The starting design is an 84-residue minibinder built from four strands and two helices. Its target is the molybdopterin synthase sulfur carrier subunit of a Planctomycetaceae bacterium, against which it has no reliably modelled position. All structures are computed, and the effect of each swap is inferred from the predicted interface, not measured.

Target sequence: MTLKIKLFAAAAQAIDSDHVRVACATPVTIPALKLLLIEQHPSLETILPYCRFAVDHEFISDDYAITADHELALIPPVSGG

Starting binder sequence: GLPPTVEVYNFDKSGEEVLSVLIIEIDKDGKLSPMIIGINEEERKKLLPIYEKLKGKTMSVDEVVEVAKKLIKENDLNAVIDVN

Co-folded model of the target and the binder:
Amino acid sequence: MTLKIKLFAAAAQAIDSDHVRVACATPVTIPALKLLLIEQHPSLETILPYCRFAVDHEFISDDYAITADHELALIPPVSGG
Amino acid sequence: GLPPTVEVYNFDKSGEEVLSVLIIEIDKDGKLSPMIIGINEEERKKLLPIYEKLKGKTMSVDEVVEVAKKLIKENDLNAVIDVN
């Protein structure tokens, strides 16, 4: 199946899009999802370790079981300003 | 290219952890699309005064930053503005 992840700021800039689609089985956790994202979208590799995930506008922990039923967002770090 | 964003990051007292963020996308016509993400409702509510002031408005990047700066100060937030 395919997850849609909304991208912002530096993450969106890295891929030149406001979203990305990733093929994965669900449920999936953040560590596994990060590996799949790097495999399918290599331009995210440098920033992804510093990003946080949100489900339905709430930051989630690494153990959260992500499914396709919710809105996913990838939130990059505060830039160095 | 992609439209610019302005982000307001609300931190814990130590300044080490982001507890919530307001993300404002600004389209080519200046229309604002704000969104708040946070660890819980309490931390999201701290950014709500800024969100409500910006929702539905048309502004430049510079105008958004000035509004955010004013409201951070007025609401005594431990927050940082970032522009991308």
């Amino acid at each position: 199946m395919t997850l849609k992840i909304k991208l912002f700021a530096a993450a969106a800039q890295a891929i030149d899009s406001d979203h990305v689609r990733v093929a994965c089985a669900t449920p999936v956790t953040i560590p596994a999802l990060k590996l799949l994202l790097i495999e399918q979208h290599p331009s995210l590799e440098t920033i992804l370790p510093y990003c946080r995930f949100a489900v339905d506008h709430e930051f989630i922990s690494d153990d959260y079981a992500i499914t396709a039923d919710h809105e996913l967002a990838l939130i990059p770090p505060v830039s160095g300003g | 290219g992609l439209p610019p964003t302005v982000e307001v990051y609300n931190f814990d007292k130590s300044g080490e952890e982001v507890l919530s963020v307001l993300i404002i996308e600004i389209d080519k016509d200046g229309k604002l699309s704000p969104m708040i993400i946070g660890i819980n409702e309490e931390e999201r509510k701290k950014l709500l005064p800024i969100y409500e002031k910006l929702k539905g408005k048309t502004m430049s990047v510079d105008e958004v930053v000035e509004v955010a700066k004013k409201l951070i100060k007025e609401n005594d937030l431990n927050a940082v503005i970032d522009v991308n």

Each variant is made from the current lead, initially the starting design, and compared with it. Swaps always refer to binder residues.

## Variant 1: I37→L

I37→L, in the third strand, is predicted to weaken binding. Leucine is as hydrophobic as isoleucine but lacks the β-branching that suits strands. Neither design docks convincingly, so contacts cannot explain the result.

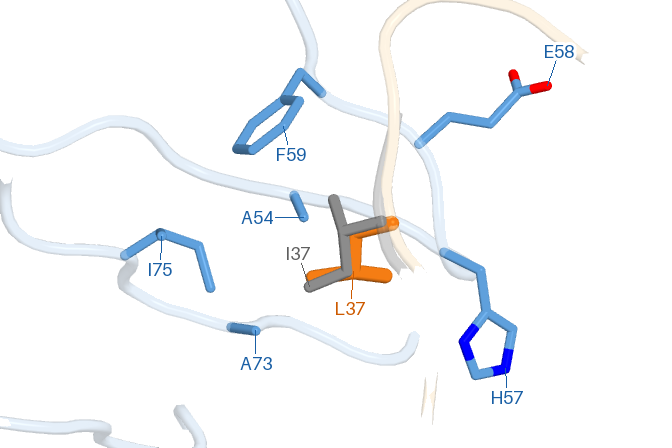
I37→L near target A54, H57, F59 and I75, with the old side chain gray, the new one orange and target residues blue. Only one of the repeated predictions is pictured each time, with dashes for its possible hydrogen bonds; only those that persist from model to model count as bonds in the text.

## Variant 2: E7→K and D82→S

Together, E7→K in the first strand and D82→S in the fourth are predicted to be deleterious. One reverses a negative charge and the other removes one. The pose stays uncertain, and their effects cannot be separated.

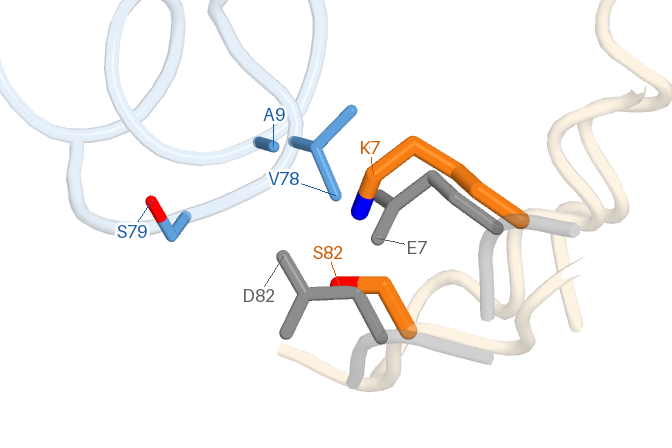
E7→K and D82→S with target A9, V78 and S79.

## Variant 3: E7→N and Y9→K

With E7→N and Y9→K, predicted binding is weaker. The first strand trades an acid for an amide and an aromatic ring for a flexible cation. No dependable pose shows which matters.

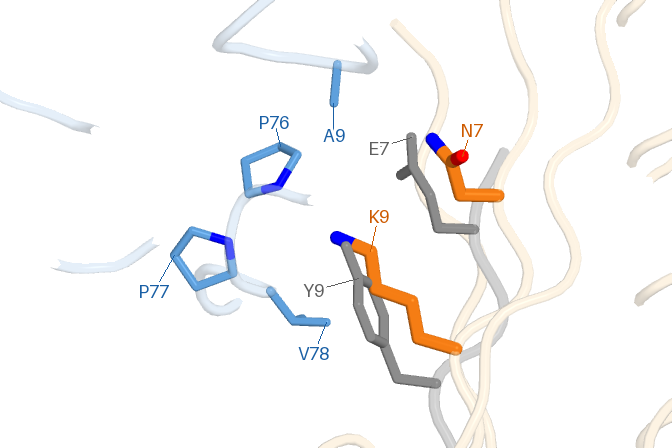
E7→N and Y9→K with target A9, P76, P77 and V78.

## Variant 4: E25→D

E25→D, in the second strand, is predicted to be deleterious. Aspartate keeps the charge on a shorter side chain and is generally less suited to strands, but the docking is too uncertain to establish a cause.

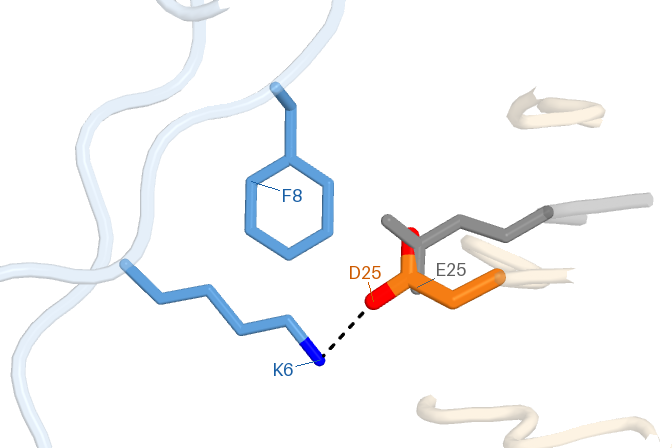
E25→D beside target K6 and F8.

## Variant 5: Y9→I

Y9→I is predicted to weaken binding. As in variant 3, the first strand loses a flat ring, this time for a branched hydrocarbon. The ring may be useful, though there are no trustworthy contacts to confirm it.

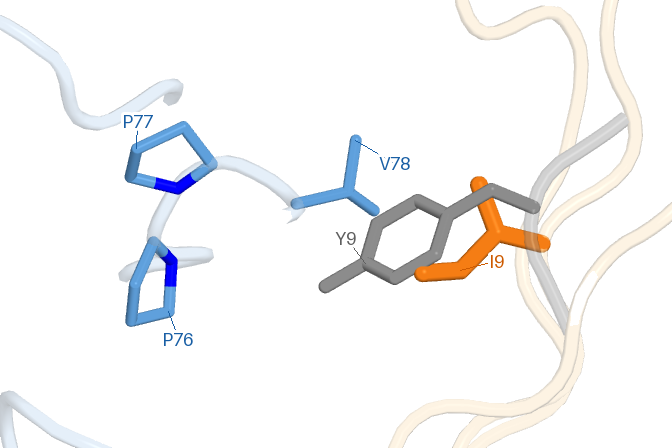
Y9→I beside target P76, P77 and V78.

## Variant 6: R44→H

After R44→H in the first helix, predicted binding is weaker. Histidine is shorter than arginine and mostly uncharged, making it a poorer salt-bridge partner. Whether that matters is unclear while the binder's placement is unresolved.

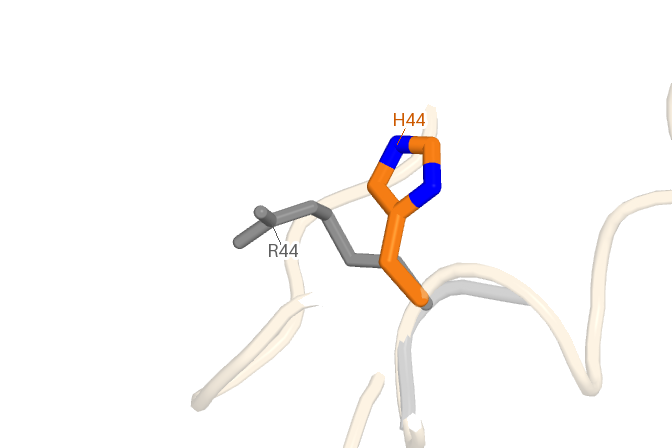
R44→H, with the old binder overlaid on the new pose and no target residue close enough to draw.

## Variant 7: E25→G

E25→G is predicted to be neutral, and the lead is unchanged. Removing this second-strand side chain is tolerated although shortening it was not, so lost reach alone cannot explain variant 4. The pose remains undefined.

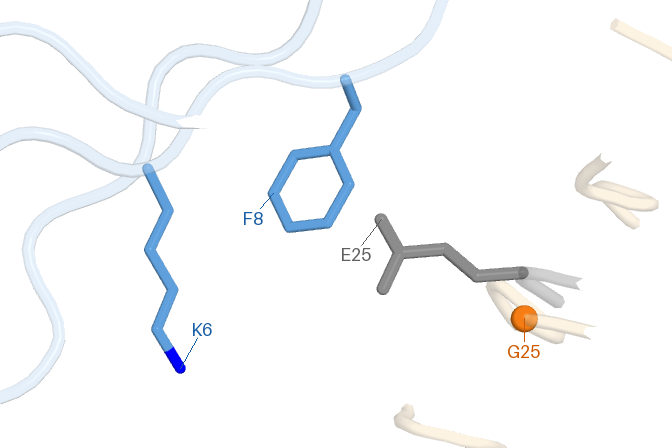
E25→G beside target K6 and F8.

## Variant 8: D82→R

D82→R leaves predicted binding about the same and is not kept. Reversing this fourth-strand charge makes little difference to a binder that still lacks a settled position.

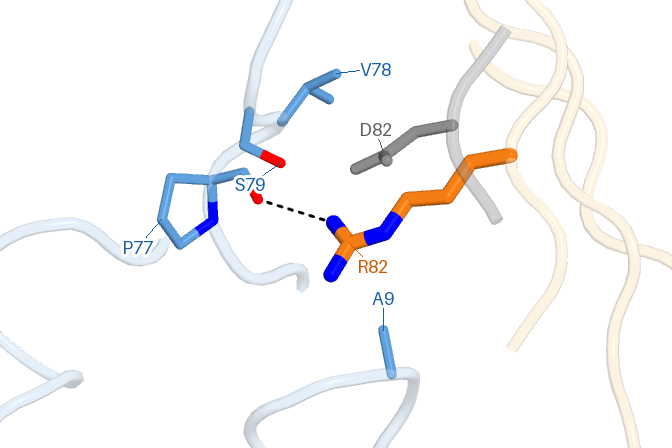
D82→R with target A9, P77, V78 and S79.

## Variant 9: L2→E

L2→E is predicted to be deleterious. It puts a charge in place of a hydrophobic side chain in the N-terminal loop. Lost nonpolar surface is a possible cause, unsupported by any reliable contact.

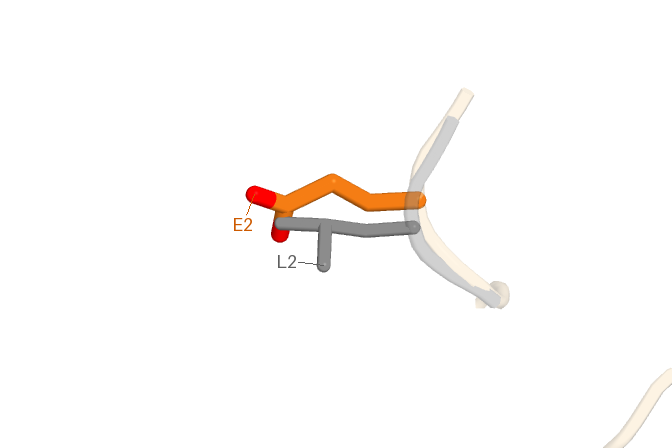
L2→E, with the old binder overlaid on the new pose and no target residue within drawing range.

## Variant 10: I23→L

Predicted binding weakens with I23→L. Like variant 1, this removes β-branching from a strand, here the second, while preserving size. No credible docking explains the loss, and the starting design remains the lead.

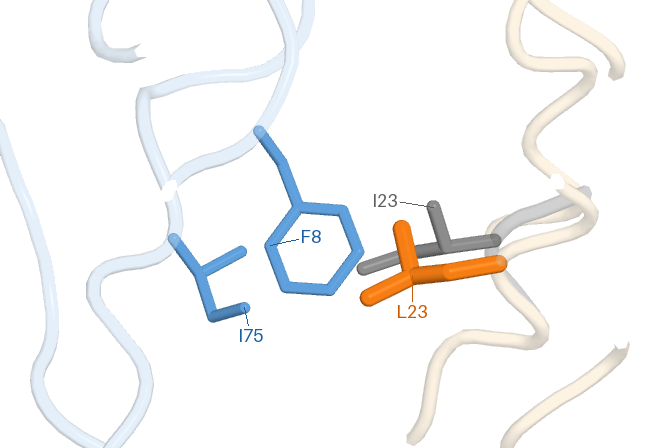
I23→L beside target F8 and I75.

## Variant 11: M35→T and I72→V

With M35→T in the third strand and I72→V in the second helix, the modelled interface improves greatly. The binder now adopts a defined pose, in which T35 rests against target F8 and V72 makes no consistent contact with the target.

Threonine is compact and favors strands, so it may fit beside the aromatic ring better than the long methionine. Valine could act indirectly through the binder's fold. Neither swap is tested alone, and both pass into the new lead.

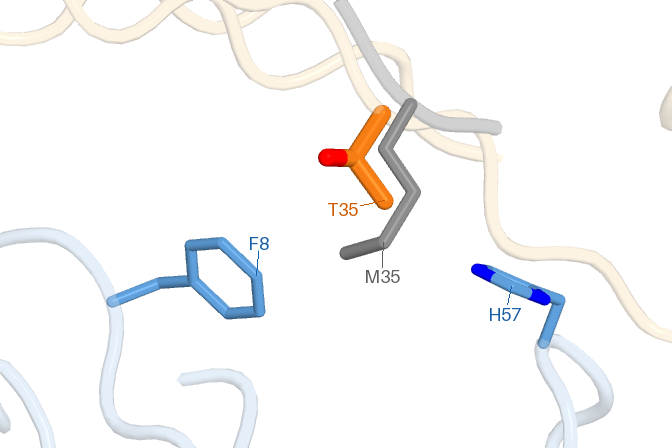
M35→T beside target F8 and H57.

## Variant 12: L2→H

L2→H is predicted to weaken binding. In the lead, this loop leucine lies against target A12, D16 and S17. Histidine touches A12, Q13, S17 and D18, and forms a backbone hydrogen bond to D16.

These added contacts do not yield a better prediction. Together with L2→E, the result suggests that a nonpolar side chain suits this position, despite its partly polar surroundings. L2 stays.

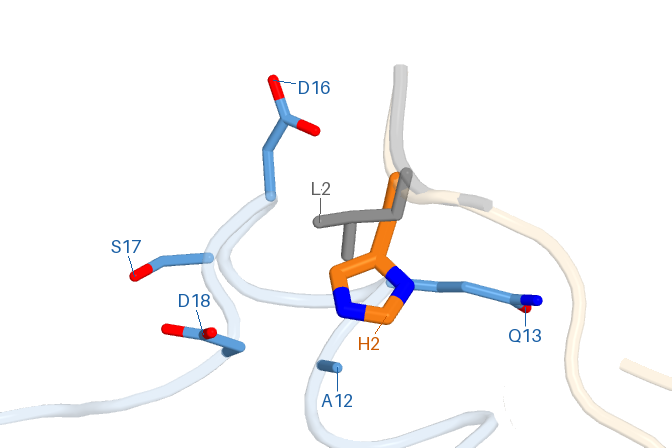
L2→H among target A12, Q13, D16, S17 and D18.

## Variant 13: Y9→F

The modelled interface improves with Y9→F. Tyrosine in the first strand touches target V78, whereas phenylalanine meets both P77 and V78. Elsewhere, binder I23 gains contact with target I75, and binder D82 with target V78.

Dropping the hydroxyl plausibly lets the ring settle against the nonpolar proline and valine. A preference for a ring also fits the earlier isoleucine and lysine variants, although those lacked a defined pose. F9 joins the lead.

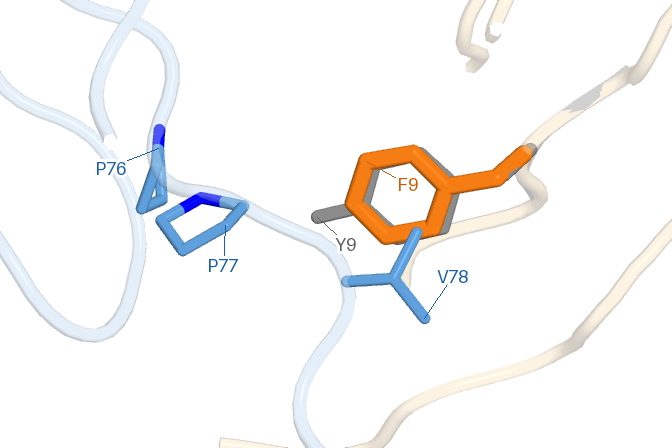
Y9→F against target P76, P77 and V78.

## Variant 14: I39→T

With I39→T, the modelled interface deteriorates. This loop isoleucine sits against target F59, while threonine only grazes R52, E58 and F59. Binder D82 also loses its contact with target V78. A smaller, more polar side chain probably covers the F59 ring less well, and I39 is retained.

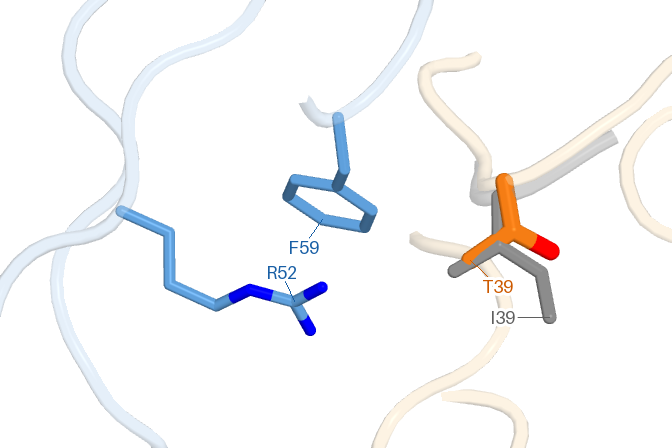
I39→T near target R52 and F59.

## Variant 15: K53→A

K53→A, in the first helix, is predicted to be beneficial and is carried forward. Neither residue maintains contact with the target, so the contacts offer no explanation. Alanine's preference for helices or the removal of a positive charge could act indirectly.

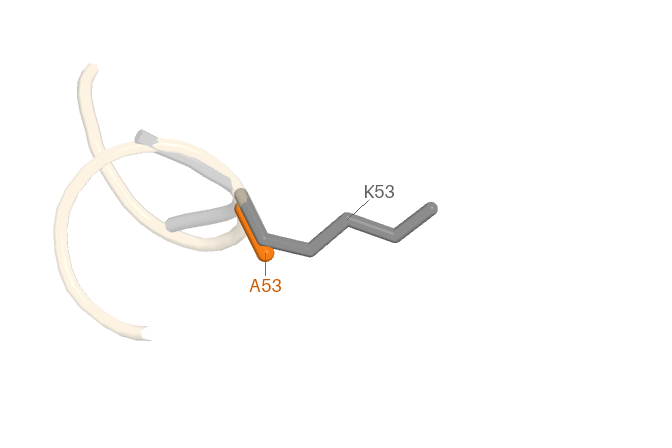
K53→A, with no target residue near enough to show.

## Variant 16: I39→T

On the lead that now contains A53, I39→T is predicted to be neutral. Close contact with target F59 again gives way to glancing contacts with R52, E58 and F59, but this time no loss is seen elsewhere.

Poorer coverage of F59 therefore need not carry a penalty, which tempers the reading of variant 14. Threonine helps in neither setting, and the lead keeps isoleucine.

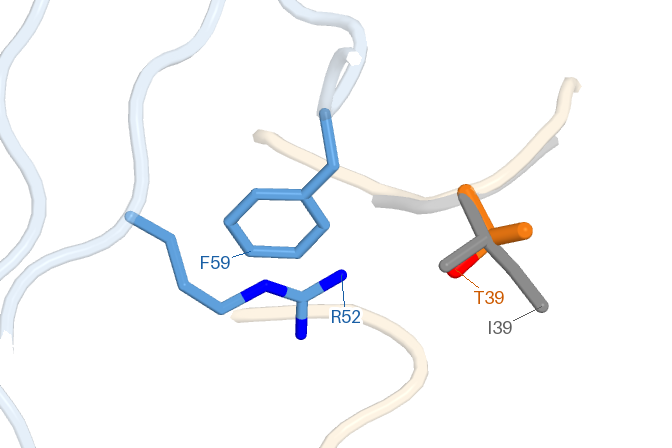
I39→T beside target R52 and F59.

## Variant 17: E7→M

E7→M is predicted to strengthen binding. The first-strand glutamate lies against target A9. Methionine meets target P76 instead, while binder T5 takes up contact with A9.

A flexible, nonpolar chain probably suits this alanine and proline surface better than a carboxylate. The earlier lysine and asparagine variants are consistent with that idea, though each included a second swap. M7 enters the lead.

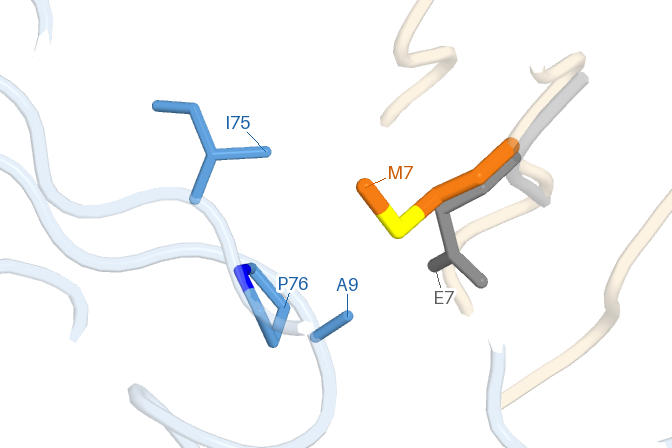
E7→M with target A9, I75 and P76.

## Variant 18: V18→N

V18→N makes no appreciable difference to predicted binding. Both loop residues form a backbone hydrogen bond to target R52. Valine also leans on target F59, whereas asparagine gives up that contact and adds a hydrogen bond to R52. The polar gain may offset the nonpolar loss, and V18 stays.

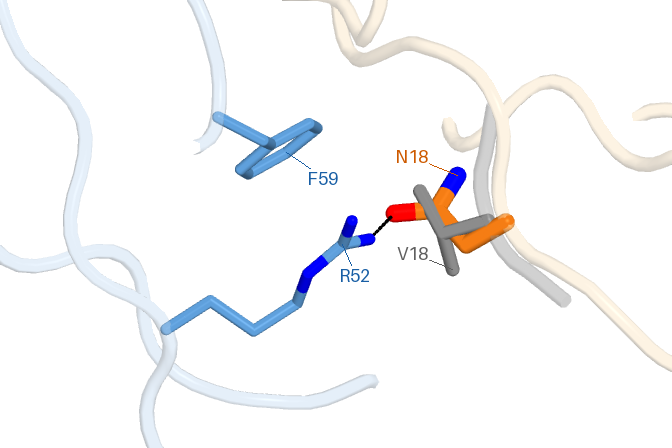
V18→N beside target R52 and F59.

## The final design

The best design overall is variant 17, which carries E7→M, Y9→F, M35→T, K53→A and I72→V. Its interface is confidently modelled, and its predicted binding is far stronger than that of the starting design.

Final binder sequence: GLPPTVMVFNFDKSGEEVLSVLIIEIDKDGKLSPTIIGINEEERKKLLPIYEALKGKTMSVDEVVEVAKKLVKENDLNAVIDVN

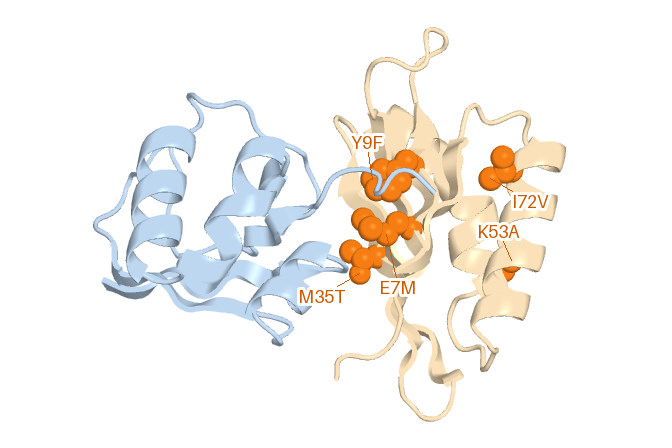
The final complex, with the target pale blue, the binder pale orange and the side chains that differ from the start as orange spheres.

## What this target wants

The predictions favor nonpolar side chains along the target's P76–V78 loop: flexible M7 against P76, aromatic F9 against P77 and V78, and F11 against V78. Nearby, binder T5 and N84 meet target A9, while L2 covers target A12, Q13, D16 and S17.

A second hydrophobic patch surrounds target F59. Binder I37 contacts A54, H57, F59 and I75, with V18 and I39 also touching F59, although each of these last two tolerates a polar swap in at least one setting. Target F8 is met by binder I23 and E25. T35 is not among the final contacts, but is worth keeping together with V72, since the defined pose arrives with that pair. A53 is also favored, without touching the target.

Polar interactions border these patches. Binder G38 makes backbone-to-backbone hydrogen bonds with target H57 and F59, and the V18 backbone bonds to target R52. Binder R44 forms a salt bridge with target E58 and bonds to the H57 backbone. Binder E25 pairs with target K6, and binder D82 hydrogen-bonds to target S79. Swaps at 25 and 82 precede the defined pose, so the value of these acids in it is untested.

The predictions argue against polar replacements for L2 and against losing the ring at position 9. More tentatively, since the pose is uncertain in those variants, they disfavor leucine at 23 or 37, aspartate at 25 and histidine at 44. An extra hydrogen bond brings no predicted gain at positions 2 and 18, where it comes at the expense of a hydrophobic side chain.